Editing a minibinder against 5-carboxymethyl-2-hydroxymuconate delta-isomerase

The target was 5-carboxymethyl-2-hydroxymuconate delta-isomerase from Pseudomonadota.

Target sequence: MPHFITECTDNIRQQAQLPALFAQVSLLLAGSGLFPLGGIRSRAHWIDTWQMADGRHEYAFVHMTLKIGHGRTPDQLQPVMNDLFALIKTHFAPLMAERYLALSLAVEELPEVLNFKQNNVHALFRKD

Starting binder sequence: SDEERERRRRELVEIALDIIRGAMKNPSISPAQIVRIAIQNLAVIVLLMRREDEEAERRARGDQ

Here is the predicted structure of the unmutated complex.
Amino acid sequence: MPHFITECTDNIRQQAQLPALFAQVSLLLAGSGLFPLGGIRSRAHWIDTWQMADGRHEYAFVHMTLKIGHGRTPDQLQPVMNDLFALIKTHFAPLMAERYLALSLAVEELPEVLNFKQNNVHALFRKD
Amino acid sequence: SDEERERRRRELVEIALDIIRGAMKNPSISPAQIVRIAIQNLAVIVLLMRREDEEAERRARGDQ
């Protein structure tokens, strides 16, 4: 069920290359053994109205949120989440070298109760 | 066990191949982007394999 959500200032729409980032996120999360591939969903929300710092430069930001299901321990998650942010930093390093850019990642655990799901994609990746 | 590690590594490669195959079918993804995805997927595979090896080595030492 992981949702990888990016909120991006739209002044980097072409340079952000989010499809490549999303492919890497899917591989990392599924490859960790903690998240089934069929539950991983990534998306972008482009921001056309923002203010950052003093507003005197063409600042940009990407705020990322990973929403995950209940039931994993901090010891399981911490190494994978560290690797996730390292991967994000590597992806944006060329852009960070060319312009003012802020990156942030928050990981949120969805509640066990009042959390409703139905997903027929999982069947495509079941082993028989 | 060594057999479980080999199985997980084969699964990891299959996931990476599926991602690349999906990218090749998407007309919004250029050939250059597909090459980038493939190269970056290799880096993720190596990262995950190294993590597994480091974990096994720590367990061997931490059992002292």
């Amino acid at each position: 069920m992981p949702h990888f959500i990016t909120e991006c200032t739209d002044n980097i729409r072409q340079q952000a290359q989010l499809p490549a980032l999303f492919a890497q996120v899917s591989l990392l999360l599924a490859g960790s053994g903690l998240f089934p591939l069929g539950g991983i969903r990534s998306r972008a929300h482009w921001i056309d109205t923002w203010q950052m710092a003093d507003g005197r430069h063409e600042y940009a930001f990407v705020h990322m949120t990973l929403k995950i299901g209940h039931g994993r321990t901090p010891d399981q998650l911490q190494p994978v989440m560290n690797d996730l942010f390292a991967l994000i930093k590597t992806h944006f390093a060329p852009l960070m070298a060319e312009r003012y850019l802020a990156l942030s990642l928050a990981v949120e655990e969805l509640p066990e109760v009042l959390n409703f799901k139905q997903n027929n994609v999982h069947a495509l990746f079941r082993k028989d | 066990s060594d057999e479980e590690r080999e199985r997980r590594r084969r699964e990891l490669v299959e996931i990476a191949l599926d991602i690349i195959r999906g990218a090749m079918k998407n007309p919004s993804i250029s050939p250059a982007q597909i090459v980038r995805i493939a190269i970056q997927n290799l880096a993720v595979i190596v990262l995950l394999m190294r993590r597994e090896d480091e974990e096994a080595e720590r367990r061997a030492r931490g059992d002292q």

Nothing was measured in a laboratory: every structure was predicted, and each effect was judged by how the prediction model rated the interface.

The first step made three edits to the binder, E11W+N41W+R51N, one in its first helix and two in its second. The starting design could not be placed reliably on the target, so the old residues had no assignable contacts. The variant scored below the start, which remained the running best. Its placement was also uncertain, leaving no structural grounds to blame either bulky tryptophan or the loss of the arginine.

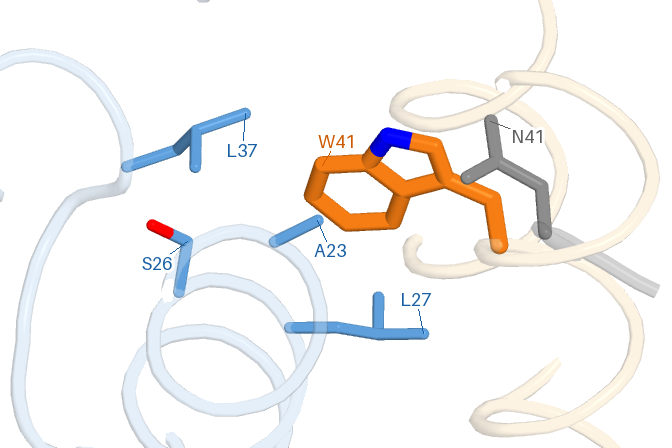
N41W near target Ala23, Ser26, Leu27 and Leu37, with the old binder laid onto the new pose, the old side chain in gray, the new one in orange and target residues in blue. The close-ups each come from a single predicted structure, whose polar contacts are dashed; the text counts only contacts that most of the models share.

Step two, L47M, exchanged a branched side chain in the second helix, with no known partner, for a flexible one. Predicted binding stayed about level, and the edit was dropped. The model still could not settle where the binder sat.

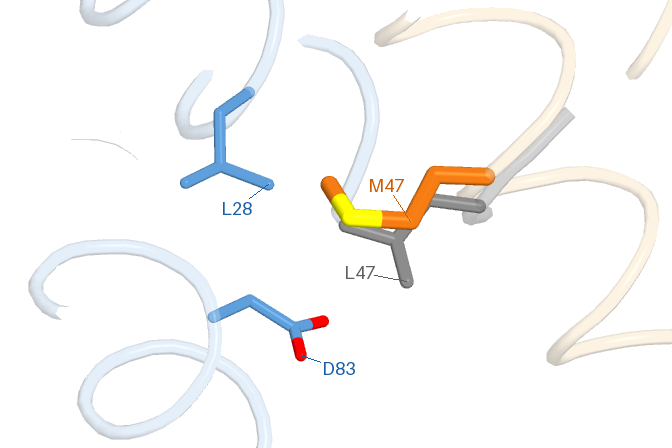
L47M beside target Leu28 and Asp83.

Step three, I37V, removed a methyl group from binder Ile37, another second-helix residue with undefined contacts. The variant scored about the same as the running best and was not kept. Val37 rested against target Ala20 and Ala23, a reasonable match of small nonpolar groups that brought no evident advantage.

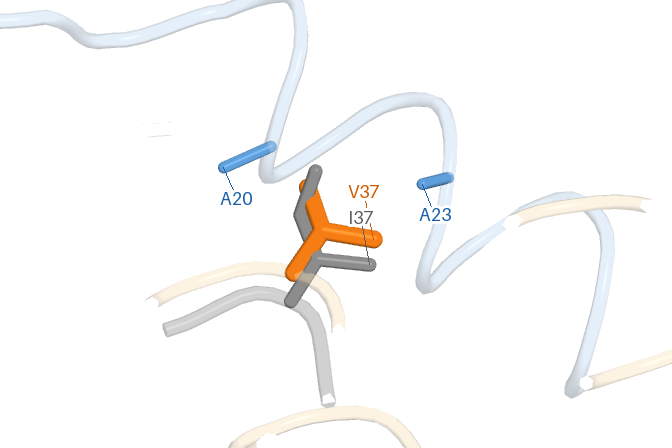
I37V with target Ala20 and Ala23.

In step four, R51I replaced the charged binder Arg51, as yet without a known partner, with a hydrophobic residue. There was no clear predicted change, so the arginine stayed. Ile51 only grazed target Asp83, whose carboxylate it could not pair with.

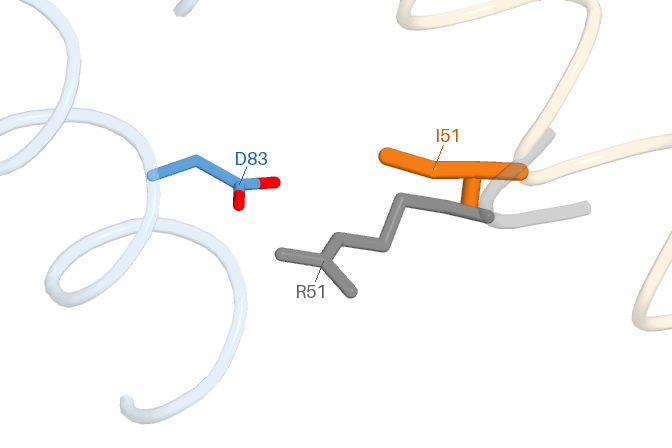
R51I near target Asp83.

Step five, R7W, put a large aromatic ring early in the first helix, where binder Arg7 had no established contacts. It scored level with the running best and was set aside. The binder's position on the target remained unresolved.

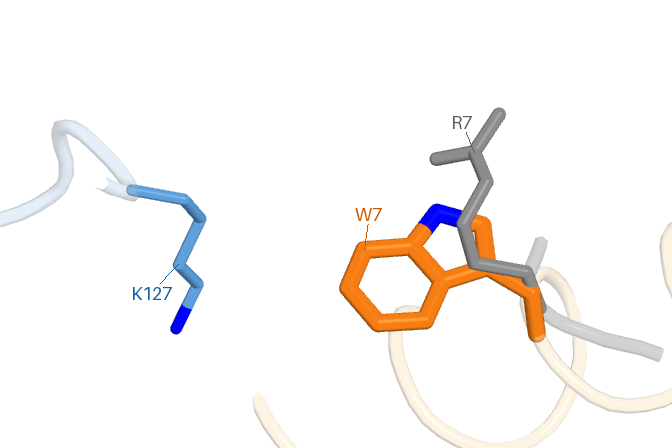
R7W with target Lys127.

Step six returned to binder Leu47, still without defined contacts, with L47F. This too was predicted to leave binding much as it was, and it was not retained. Like methionine, phenylalanine here was not enough to produce a reliable complex.

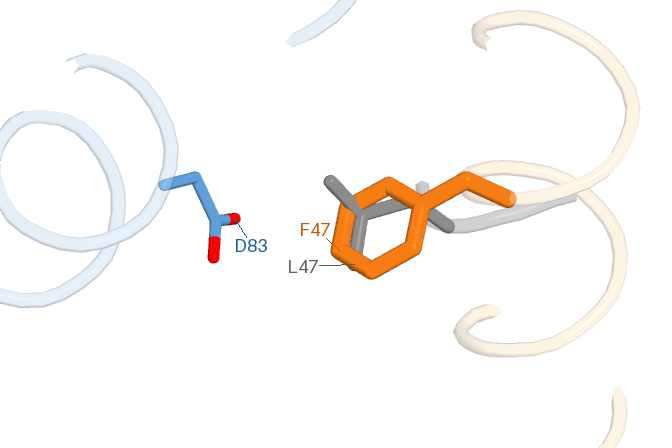
L47F near target Asp83.

Step seven, I15Q, introduced a polar amide in the first helix, where the partners of binder Ile15 were unknown. The result was a near tie, and the start remained the running best. Gln15 brushed target Leu27, Ala30, Gly31 and Leu37, a largely nonpolar patch that probably had little to offer an amide.

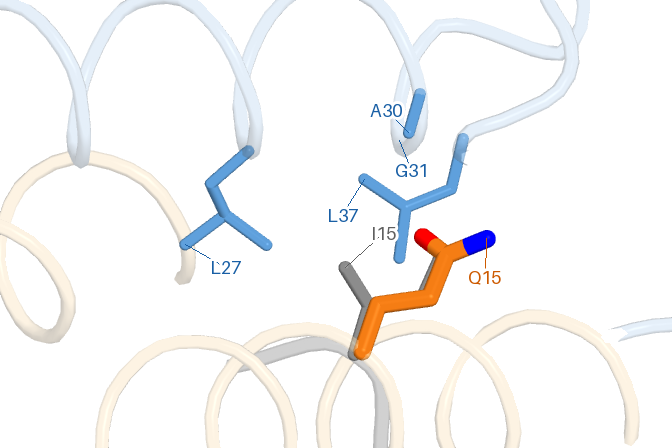
I15Q among target Leu27, Ala30, Gly31 and Leu37.

Step eight, R8K, kept the positive charge of binder Arg8, a first-helix residue with no assignable contacts, on a slimmer side chain. The edit was predicted to improve binding and gave a new running best. The binder now took a defined position, with Lys8 donating a hydrogen bond to the backbone of target Gly31. Carbonyls near the end of a helix are often free to accept such bonds, and lysine may have fitted this spot more easily than arginine.

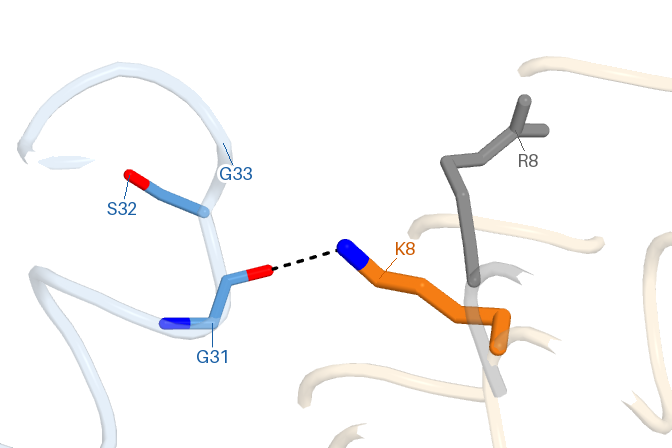
R8K beside target Gly31, Ser32 and Gly33.

Step nine made L48N in the second helix of this design, where Leu48 lay against target Leu28 and Gly31. The predicted loss was large, and leucine was retained. With Asn48, the complex could no longer be modelled reliably. A short amide probably gave up nonpolar contact that this version of the binder depended on.

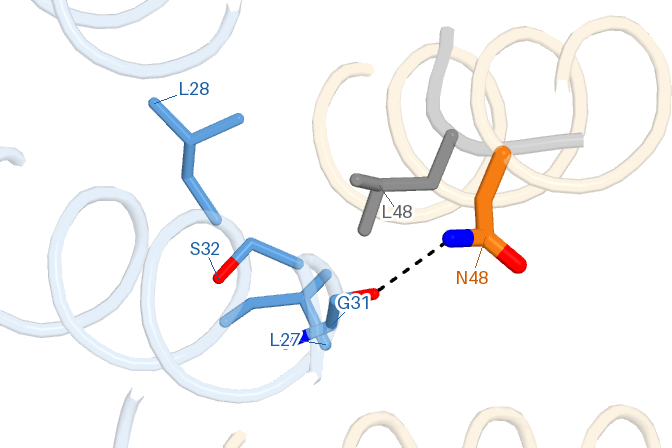
L48N with target Leu27, Leu28, Gly31 and Ser32.

Step ten combined N26D+R36Q+R61A. Binder Arg36, in the second helix, had hydrogen-bonded to target Gln17 and His91 and leaned on Gln17 and Ala20, whereas binder Asn26 in the loop and Arg61 near the C-terminus had no consistent partners. The variant was expected to be a weaker binder and was discarded. None of the new residues held a lasting contact. Losing the Arg36 bonds was a plausible cause, but all three edits also made the binder more negative, and their effects could not be separated.

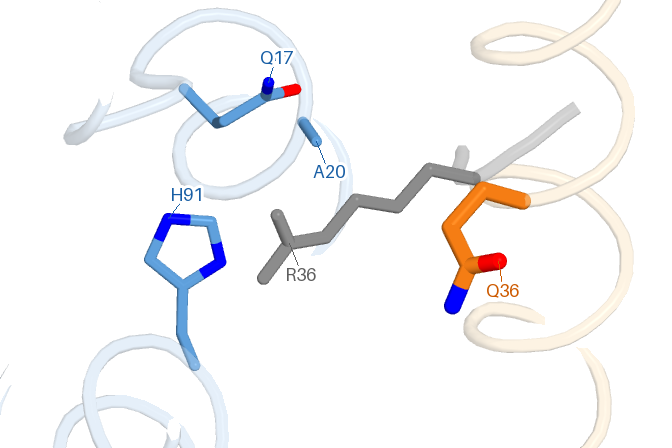
R36Q near target Gln17, Ala20 and His91.

Step eleven made L47M+L48N+E54R along the second helix. Binder Leu47 had touched target Asp83, Leu48 had covered target Leu28 and Gly31, and Glu54 had no regular contact. The variant scored about level with the running best and was not adopted. Met47 stayed against Asp83, Arg54 just reached it, and Asn48 kept the leucine's neighbors while hydrogen-bonding to the backbone of target Leu27. Elsewhere, binder Lys8 lost its hydrogen bond, Leu12 shifted from target Gly31 to Leu27, and binder Val44 and Arg51 picked up target Leu87 and Val80, respectively. The cost of L48N thus depended on context, perhaps because the accompanying edits let the binder sit a little differently.

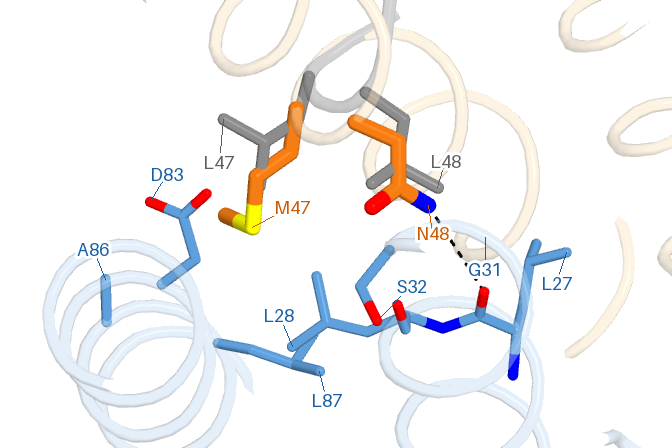
L48N and L47M with target Leu27, Leu28, Gly31, Asp83 and Leu87.

Step twelve was I15L+I19L+V44L. In the first helix, Ile15 had contacted target Leu27, Ala30 and Leu37, and Ile19 target Ala23, Ser26 and Leu27; in the second, Val44 had met target Gln24, Leu27 and Leu28. Predicted binding hardly moved, and the running best stood. All three leucines still reached target Leu27, although Leu15 lost Ala30 and Leu44 traded Leu28 for Leu87. Binder Glu11 gained a salt bridge to target Lys127, while binder Arg36 lost several contacts. The patch seemed to tolerate reshaped aliphatic side chains, though gains and losses may also have cancelled.

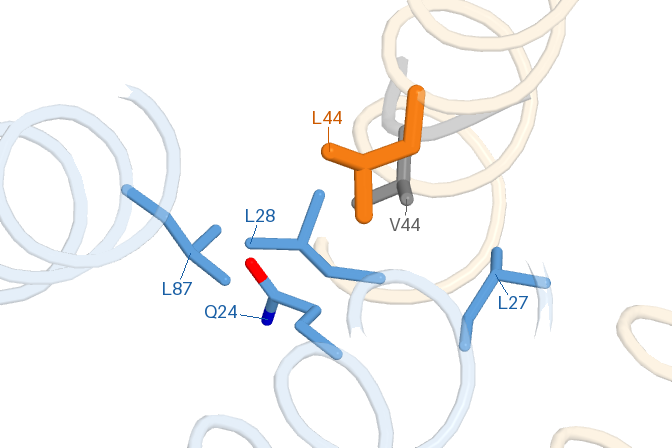
V44L among target Gln24, Leu27, Leu28 and Leu87.

Step thirteen brought Q33E+Q40L+L48N to the second helix. Binder Gln33 had rested on target Pro19, Gln40 had hydrogen-bonded to target Gln24, and Leu48 had lain over target Leu28 and Gly31. The variant scored far below the running best and was rejected. No dependable placement remained. L48N had done the same alone and could have accounted for the result, so little could be concluded about the other two edits.

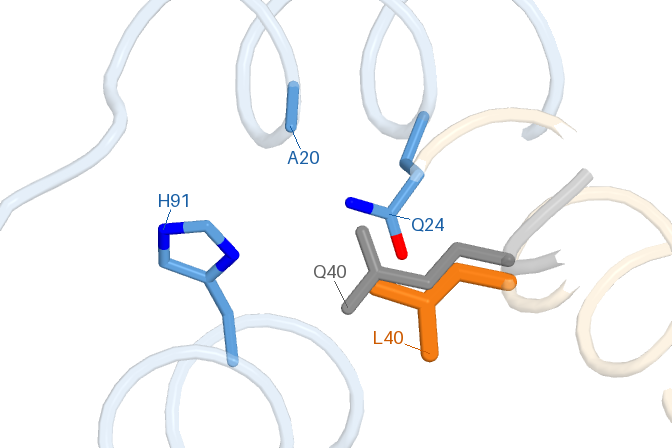
Q40L near target Ala20, Gln24 and His91.

Step fourteen spanned both helices with L12D+N41L+L47M. Binder Leu12 had touched target Gly31, Asn41 target Leu27, and Leu47 target Asp83. This design was expected to be a much stronger binder and became the running best, carrying all three edits along with R8K. Leu41 spread across target Ala23, Gln24 and Leu27, Met47 remained against Asp83, and Asp12 only skimmed Leu27 and Gly31. Binder Arg36 lost its bonds to target His91, and binder Ile19 its contact with target Ser26. Replacing an amide with a hydrophobic side chain beside target Leu27 was the likeliest explanation, especially as L47M had been neutral in the starting design, but no variant isolated N41L.

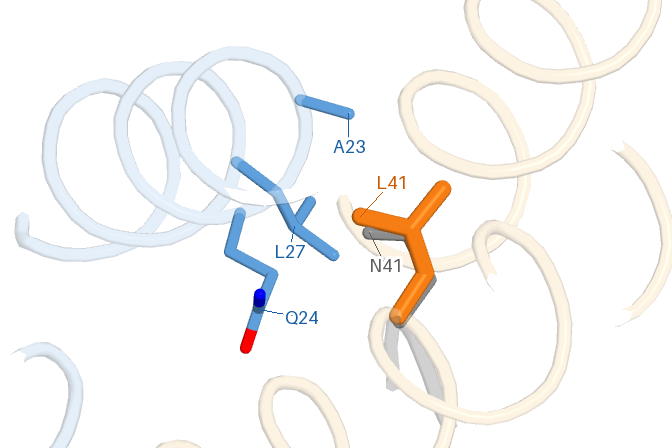
N41L with target Ala23, Gln24 and Leu27.

In step fifteen, D18L removed a first-helix charge from binder Asp18, which had no persistent contact with the target. The prediction was essentially unchanged, and the edit was left behind. Leu18 did reach target Phe125, but this hydrophobic contact may have been too peripheral to matter.

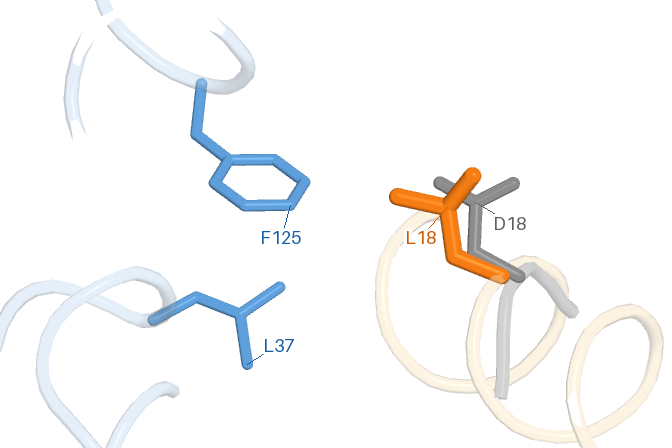
D18L near target Leu37 and Phe125.

Step sixteen, E11Q, neutralized binder Glu11, which in the running best made only glancing contact with target Lys127. The two designs scored alike, so glutamate stayed. Gln11 touched the lysine just as lightly, suggesting that the negative charge contributed little at this stage.

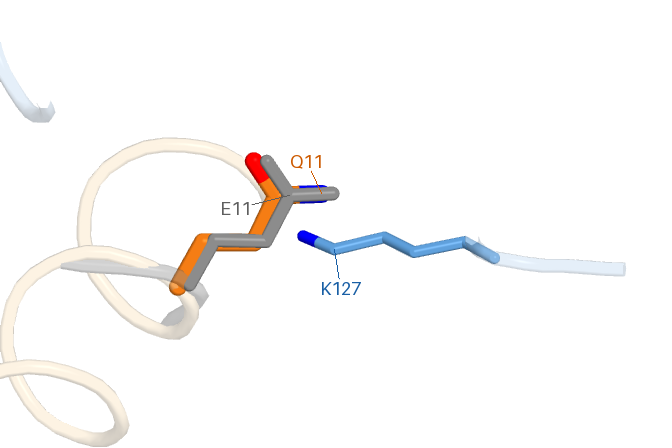
E11Q beside target Lys127.

Step seventeen made R36T+V44Y+M47H in the second helix. Binder Arg36 had lain along target Gln17 and Ala20, Val44 against target Gln24, Leu27 and Leu28, and Met47 against target Asp83. The combination was predicted to impair binding severely and was discarded. Thr36 scarcely reached the arginine's partners, His47 made no stable contact, and Tyr44 met target Leu27, Leu28 and Leu87. The first helix gained some contacts, but binder Ala16 came off target Leu27 and binder Leu48 off target Gly31. Tyrosine may have been too large for a site that had accepted valine and leucine, though either other edit could have shared the blame.

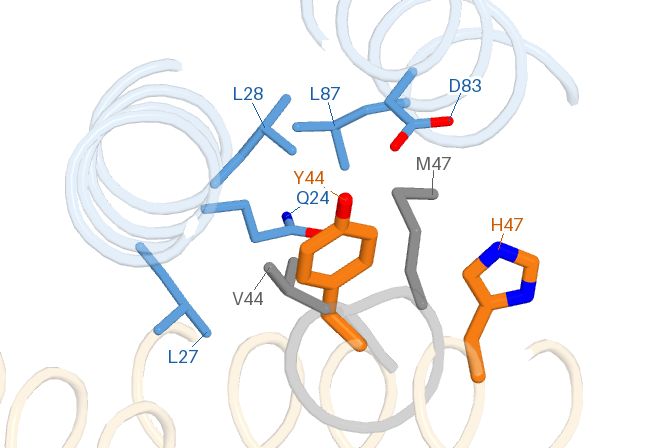
V44Y and M47H with target Gln24, Leu27, Leu28, Asp83 and Leu87.

Step eighteen, A23L, enlarged the binder's Ala23, which sat late in the first helix without a consistent partner. It brought a predicted gain and was carried into the running best. Leu23 made only light contact with the target's own Ala23. Binder Leu48 regained target Leu28, while binder Arg36 left target Gln17 and binder Gln40 lost hydrogen bonds to target Gln24 and His91. These contacts did not clearly explain the gain; a small shift in how the helices sat was one possibility.

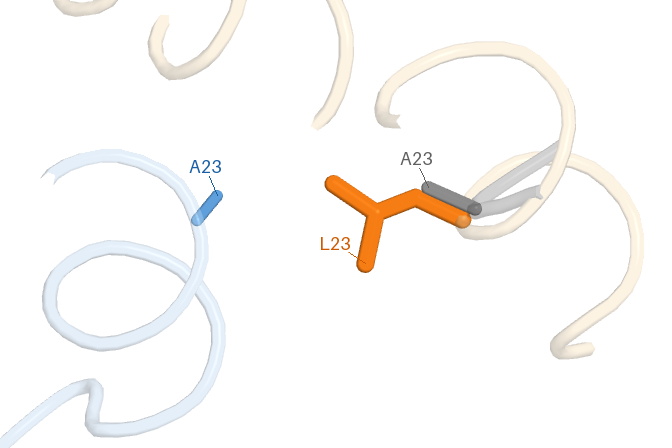
The binder edit A23L beside the target's Ala23.

Step nineteen, I29L, changed the branching of binder Ile29, a loop residue that just reached target Pro19. Predicted binding was about the same, and the edit was not kept. Leu29 made the same faint contact, probably too slight for side-chain shape to count.

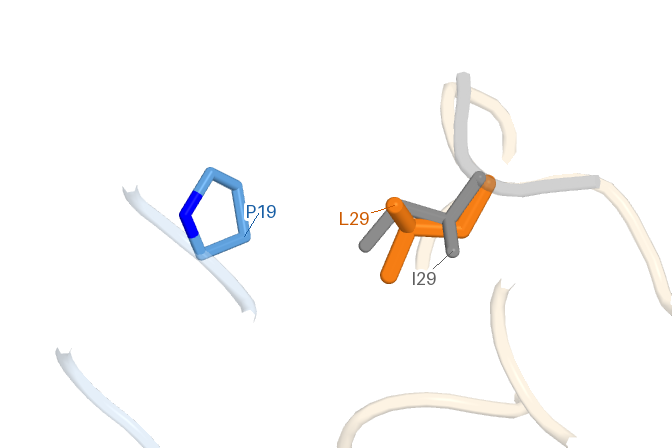
I29L near target Pro19.

The best design overall came from step eighteen and carried R8K+L12D+A23L+N41L+L47M. It scored far above the start, and its interface was predicted with confidence.

Final binder sequence: SDEERERKRREDVEIALDIIRGLMKNPSISPAQIVRIAIQLLAVIVMLMRREDEEAERRARGDQ

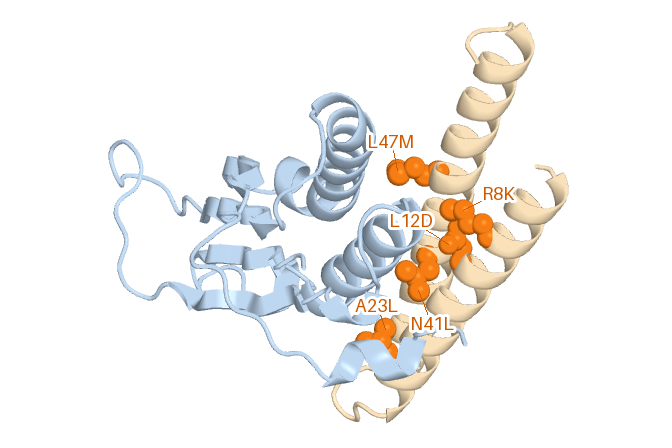
The whole final complex, with the target in pale blue, the binder in pale orange and side chains that differ from the start as orange spheres.

Above all, the predictions favored a nonpolar face, built from both binder helices, around target Leu27. Binder Ile15, Ala16, Ile19, Leu41, Val44 and Ile45 all touched that residue, and leucine at position 41 arrived with the largest predicted gain. Binder Ile37 extended the face toward target Ala20, and binder Leu48 toward target Leu28 and Gly31. Aliphatic side chains suited this surface, with leucines tolerated together at binder positions 15, 19 and 44. Leucine was also preferred to alanine at binder position 23, despite its slight contact.

Around that core, the predictions favored lysine at binder position 8, bonded to the backbone of target Gly31. Binder Gln40 lay against target Gln24, binder Met47 against target Asp83, and binder Arg51 and Glu11 formed salt bridges with target Asp83 and Lys127, respectively. Neither bridge was shown to be essential, since removing either charge alone had been neutral in earlier designs.

The predictions argued against asparagine at binder position 48, which was tolerated in only one combination. Less firmly, because the edits came in groups, they disfavored large aromatic rings at positions 41 and 44 and shorter polar replacements for Arg36. An extra contact at the rim, as with binder Leu18, did not guarantee a predicted gain, and the favored design kept aliphatic side chains closely fitted around target Leu27.